The target is the Mu-like prophage protein gp16 from Hyphomicrobiales.

Target sequence: MTRAAIAKIHVARKQLALSEENYRAILVRITGQDTSSGLNDRQVDDVLAEFRRLGWRPKKAFKPSDKPFVRLIYALWREAAKVGAMSSSSKPALRAFVERQTRRGGERGIDDPEFLRATDAYRVSEALKAMIKRAEDRARKFEERTDV

Starting binder: SDLEFQMLELDALAQFFEEGLEEEPPDLEALGQIISDIRSKVAELFPQLVSDVDSIKSVFNKGVPGNREKLLEMIYILMDKVDDLEEEVEASQ

Co-folded model of the target and the binder:
Amino acid sequence: MTRAAIAKIHVARKQLALSEENYRAILVRITGQDTSSGLNDRQVDDVLAEFRRLGWRPKKAFKPSDKPFVRLIYALWREAAKVGAMSSSSKPALRAFVERQTRRGGERGIDDPEFLRATDAYRVSEALKAMIKRAEDRARKFEERTDV
Amino acid sequence: SDLEFQMLELDALAQFFEEGLEEEPPDLEALGQIISDIRSKVAELFPQLVSDVDSIKSVFNKGVPGNREKLLEMIYILMDKVDDLEEEVEASQ
């Protein structure tokens, strides 16, 4: 049913810190009723769209901007560069990597993290973590072989 | 900081799960791994919420087509609790 959608309204109301009066006014204006009970999917979507217009964003310790998984991919890319996991850390190199990771059945992949489907973005993030781990393991093994 | 990066990772994992549930068809193998990663991160950061993640995993194992909306509700509730606990950690610093 719509329990997940209604829960999203309650979370968004809490995050916007809407007063009861303003919350009810928004519901009446958008749906014609002053409670979220019994709203259909279209009505819930309309309320959430209005909350987004009013500035609703997920609470973050970081900058309010793009999707969290896009920010994660860029952060992992920077970490991979820092540990020497790739020869080039340029933006074109990132785009080539992302495109390669998202190819399907001979079709070109998506080269911009912003436009990835979620499970492809997950695979890109896992590939970056694996690259970082390999680079860290190589650095550790090198230190173990050298007499210091 | 390490906490800021770990919170970014947890937020990203939640987003992977939320949006992945809406894909047609859903990639059940990826979603299962995402739940496992969420559990690992929650166990590290907010162990009192591990039972909430186990409840999500239990519902996921029953099947996504009939439980998509319930799973979305559960992940939103989990992340609201995470946000509250994160605020408590920041206030204690």

All structures and binding changes here are computed predictions, not measurements.

In trial 1, what comes of swapping the binder's Y to D at position 76, in helix 4, where tyrosine only grazes the target's A4, K8 and V11?

Result: The variant is predicted to bind more tightly and becomes the reference, the design to beat. The binder shifts, D76 finds no steady partner, and its D80 and D84 lose salt bridges to the target's K14, so the contacts don't explain the gain.

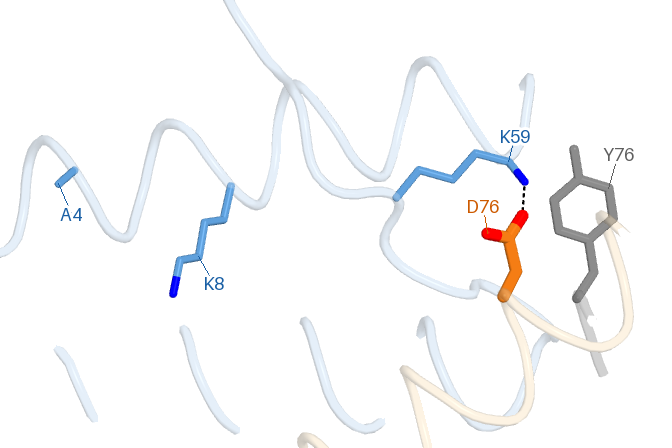
Y to W or any other swap is drawn with the old side chain gray, the new orange and the target blue, here Y to D at position 76 beside target A4, K8 and K59. Throughout, dashed lines are the polar contacts of just the one model drawn; the text counts only contacts that most of the models share.

Trial 2 swaps F to M at position 16, in helix 1. How does replacing a ring that rests on the target's F69, L72, A121 and Y122 affect binding?

Result: This is a better predicted binder, and the swap is kept. M16 trades the target's L72 for A118 and retains the rest. A flexible hydrophobic chain may fit this patch better than a rigid ring.

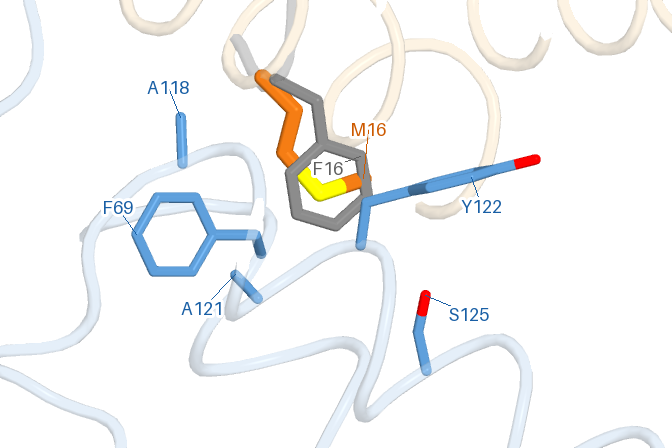
F to M at position 16, with target F69, A118, A121, Y122 and S125.

What about trial 3, D to Q at position 83, where helix 4 forms a salt bridge with the target's K60?

Result: Predicted binding is about the same, so the reference stands. Q83 has no lasting contact, suggesting that the bridge adds little.

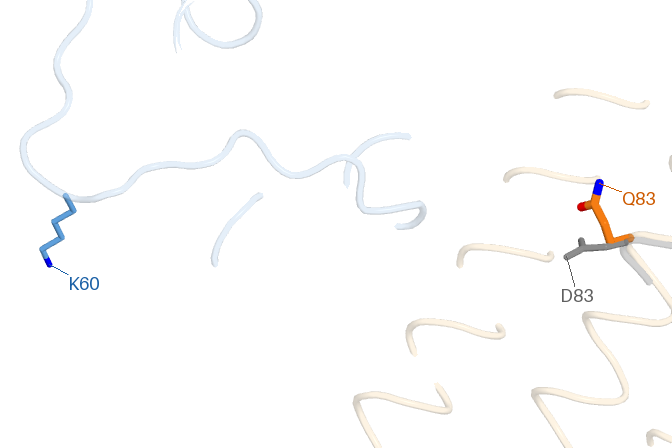
D to Q at position 83, with target K60.

Trial 4 pairs Q to M at position 33, in helix 2, with D to T at 80. Q33 lies against the target's Y122, and D80 forms a salt bridge with its K8. How does the pair fare?

Result: It is predicted to improve binding, and both swaps carry forward. The binder repositions, with M33 still on Y122 and T80 free of steady contact. Methionine may suit the aromatic ring, but neither swap is tested alone.

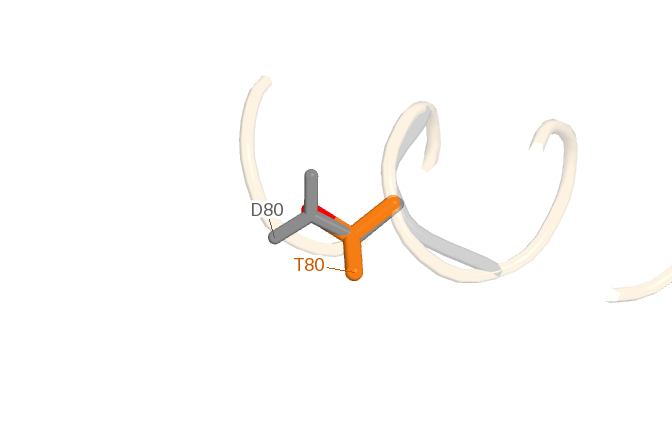
D to T at position 80, with no target residue near enough to draw.

Trial 5 swaps Q to E at 15, M to F at 16, M to Q at 33 and L to R at 72. Q15 touches the target's P68 and F69, hydrogen-bonding to the F69 backbone; M16 and M33 share its Y122; the binder's L72 has no steady partner. What follows?

Result: The variant is predicted to bind far more weakly and is dropped. The pose moves, though E15 and Q33 keep their predecessors' contacts, F16 regains its original ones, and R72 makes none that last. Undoing trial 2 probably contributes.

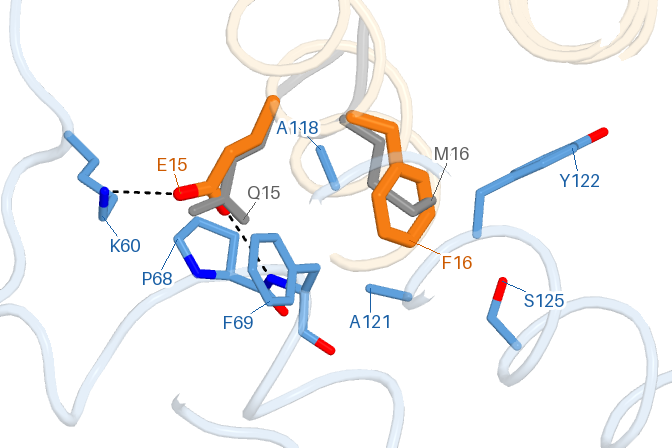
M to F at 16 and Q to E at 15, with target P68, F69, A121 and Y122 among those drawn.

Trial 6 swaps E to N at 22, E to R at 23, D to Q at 27 and D to E at 37. E22 has no stable contact, while loop residue E23 touches the target's R117 and hydrogen-bonds to its A118 and T119. D27 touches target T119, and D37 hydrogen-bonds to target Y122. What happens?

Result: Predicted binding is greatly impaired, and the reference stays. No reliable pose emerges. Arginine at 23 might repel R117 and forfeit the hydrogen bonds, though any of these swaps could matter.

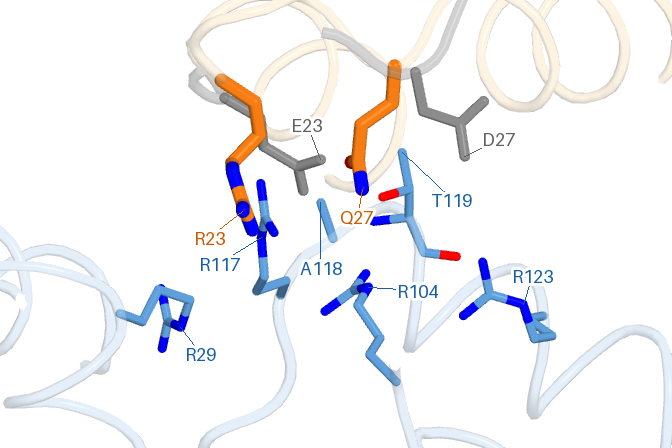
E to R at 23 and D to Q at 27, with target residues including R117, A118 and T119.

What does trial 7 do by swapping D to S at 84, a helix 4 position now without steady target contact?

Result: Predicted binding hardly changes, and the swap is not kept. S84 also stays clear of the target, although a shift brings the binder's Q15 and E19 to the target's K67.

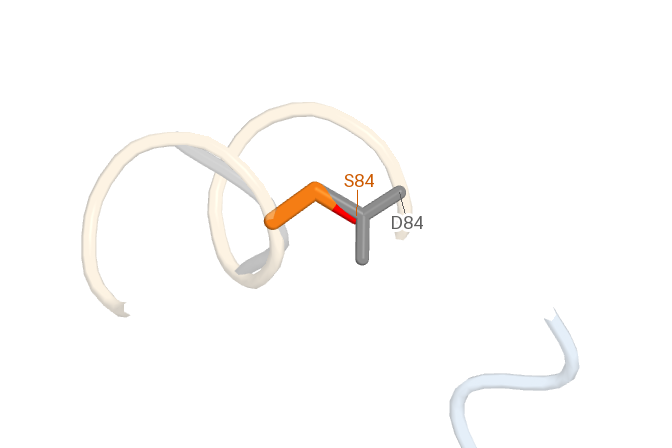
D to S at position 84, with no target residue within drawing range.

Trial 8 combines I to V at 38, D to Y at 76, M to Q at 79 and D to S at 84. None of the outgoing residues touches the target steadily. Where does this lead?

Result: The combination is predicted to bind more tightly and becomes the reference. In a shifted pose, Y76 rests on the target's K8, V11, W56 and K59 and hydrogen-bonds to the K59 backbone. Q79 also meets K59, while V38 and S84 remain uninvolved. Elsewhere the binder's Q15 and E19 reach target K67, and its E22 bonds to the target's A4 backbone. Tyrosine, dispensable in trial 1, may help once it is well seated, though this trial cannot isolate it.

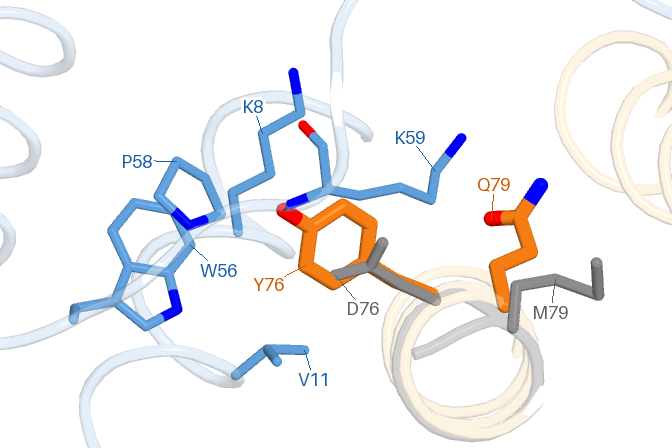
D to Y at 76 and M to Q at 79, with target K8, V11, W56, P58 and K59.

In trial 9, how does M to R at position 33 play out against the target's Y122, which the methionine touches?

Result: Predicted binding holds level, and M33 stays. Arginine also lies on Y122, so a long side chain seems sufficient here, even a charged one.

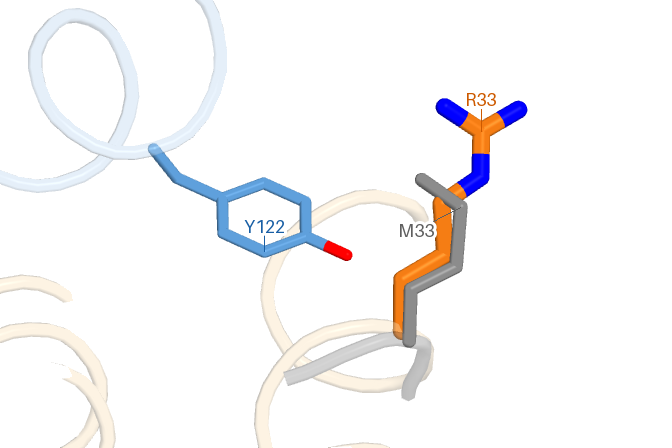
M to R at position 33, with target Y122.

Trial 10 swaps L to V at 8, L to M at 13, Q to L at 15 and G to T at 20, all in helix 1. L8 contacts the target's P68, R71 and L72, L13 its Y122, and Q15 its K67, P68 and F69; G20 skims its A118 and T119. What is the effect?

Result: This is a much poorer predicted binder and is set aside. Its placement is uncertain, so causes are tentative: leucine cannot make Q15's side-chain hydrogen bond, and valine and threonine favor helices only weakly.

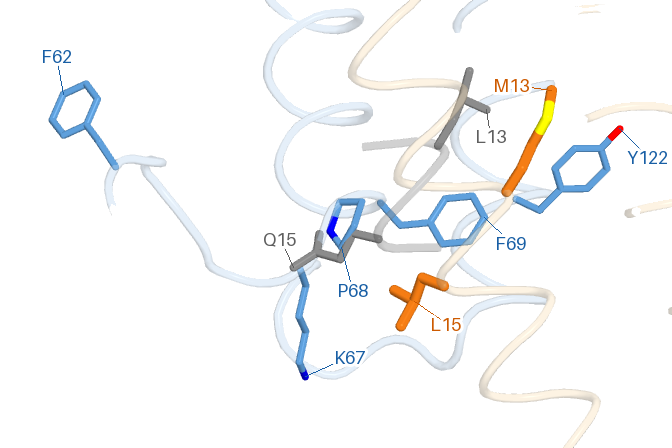
Q to L at 15 and L to M at 13, with target F62, K67, P68, F69 and Y122.

Trial 11 makes only Q to E at 15, the residue bonded to the target's F69 backbone. What does the charge do?

Result: Predicted binding is essentially unchanged, and Q15 remains. Glutamate preserves the bond and the packing, which suggests it is not the main cause of trial 5's decline.

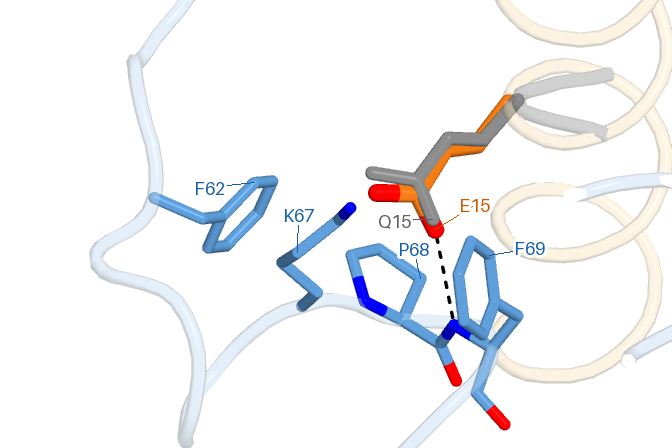
Q to E at position 15, with target F62, K67, P68 and F69.

How does trial 12 turn out, with A to V at position 12, where helix 1 meets the target's P68, F69 and L72?

Result: The swap is predicted to impair binding severely and is rejected. V12 touches the same residues, but the binder's F5 loses target A75 and L76, and its L8 loses P68. Although binder L31 gains target T119, the extra bulk probably props helix 1 away.

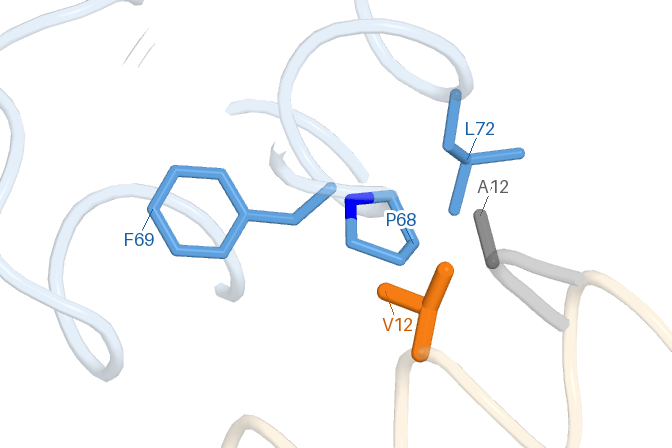
A to V at position 12, with target P68, F69 and L72.

Trial 13 swaps L to E at 8, E to F at 22, E to A at 23 and E to P at 69. L8 lies on the target's P68, R71 and L72. E22 and E23 form salt bridges with its R3 and R117 respectively, and E69 hydrogen-bonds to its H10. What results?

Result: The variant is predicted to bind far more weakly, leaving the reference in place. It has no dependable pose. Charge in a largely hydrophobic patch, lost salt bridges and proline in helix 4 are all plausible causes.

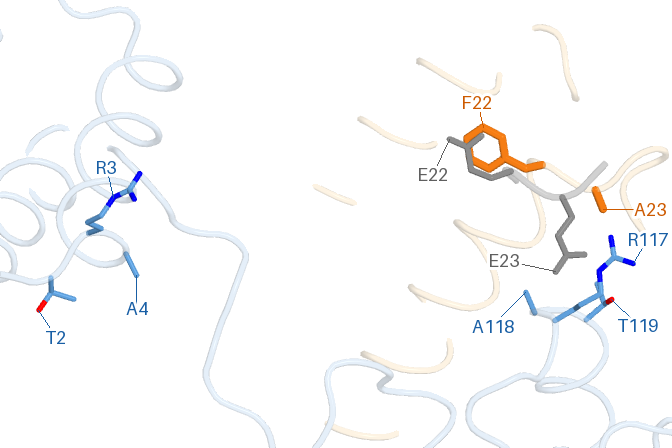
E to A at 23 and E to F at 22, with target T2, R3, A4, R117, A118 and T119.

What of trial 14, with A to K at 12 and R to H at 68? A12 nestles among the target's P68, F69 and L72, while R68 touches its like-charged R3.

Result: Predicted binding falls sharply, and neither swap is kept. The complex cannot be modelled with confidence. Lysine probably overfills the site, as valine appears to, though H68's share is unknown.

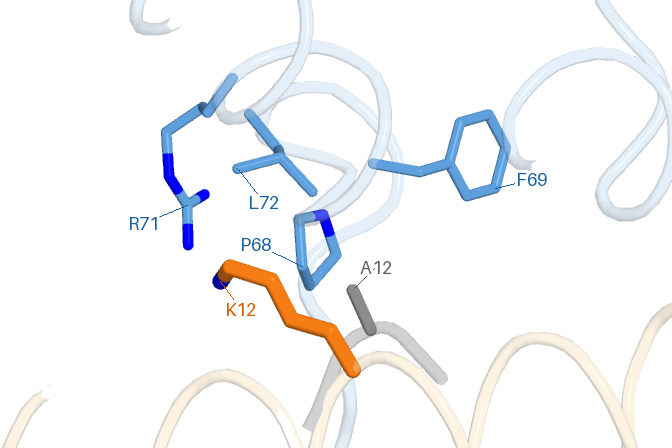
A to K at position 12, with target P68, F69, R71 and L72.

Trial 15 swaps F to M at 5, E to D at 23, M to I at 33 and Y to T at 76. F5 covers the target's L72, A75 and L76, E23 holds its R117 to T119, M33 meets its Y122, and Y76 spans its K8, V11, W56 and K59. How does this compare?

Result: It is a poorer predicted binder, so the reference holds. The pose shifts: I33 keeps Y122, but M5 retains only A75, D23 disengages and T76 merely brushes target K14. The new residues at 5, 23 and 76 may lack the bulk or reach needed.

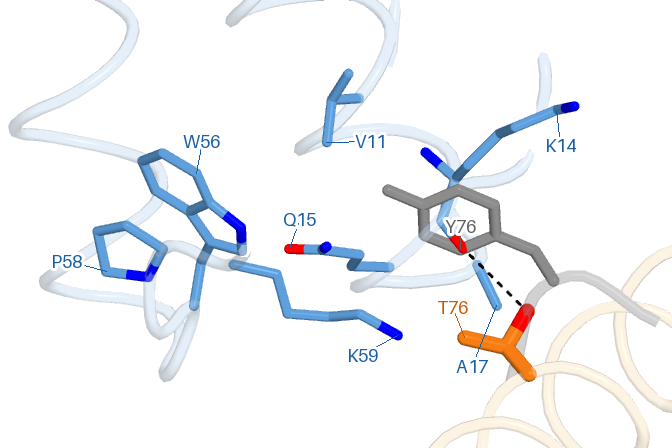
Y to T at position 76, with target residues including V11, K14, W56 and K59.

Trial 16 swaps E to L at 22, E to Y at 69, L to I at 72 and D to E at 83. The binder's E22 and L72 contact the target's R3, E69 bonds to its H10, and D83 grazes its K59. What changes?

Result: These swaps are predicted to impair binding and are discarded. Y69 moves to R3, while L22, I72 and E83 make only glancing contacts, and the binder's E19 loses target K67. Losing polar interactions is a likely cause.

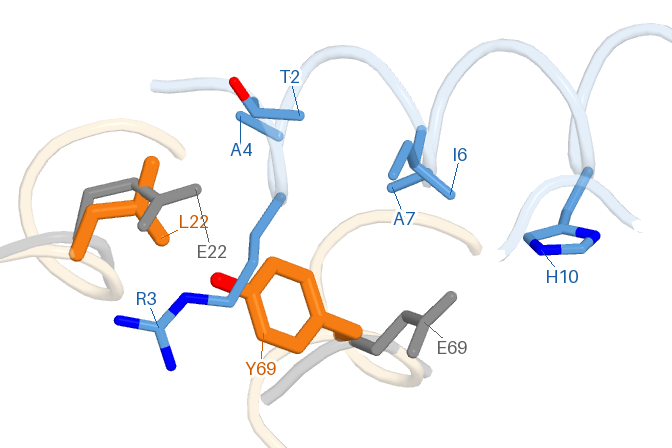
E to Y at 69 and E to L at 22, with target T2, R3, A4, I6, A7 and H10.

The best design comes from trial 8 and is predicted to bind far more tightly than the start. It carries M16, M33, V38, Q79, T80 and S84, with Y76 restored.

Final binder: SDLEFQMLELDALAQMFEEGLEEEPPDLEALGMIISDVRSKVAELFPQLVSDVDSIKSVFNKGVPGNREKLLEMIYILQTKVDSLEEEVEASQ

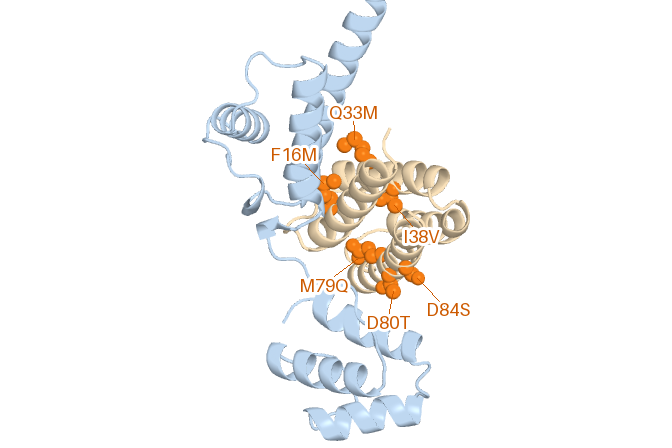
The final complex, target pale blue and binder pale orange, with side chains that differ from the start as orange spheres.

The predictions favor a binder whose helix 1 fits closely against the target's P68, F69, L72 and Y122, with tiny alanine at 12 and methionine over phenylalanine at 16. Position 15 accepts glutamine or glutamate, both able to bond to the target's backbone, and 33 accepts methionine or arginine.

Less directly, since the evidence comes from combined swaps, they favor large hydrophobic residues at 5 and 8, glutamates at 22 and 23 facing the target's R3 and R117, and a well-seated tyrosine at 76. Acids at 83 and 84 appear dispensable. The things to avoid are shortening or reversing the charge of E23, stripping the polar contacts around the hydrophobic patch and, most clearly, adding bulk at position 12.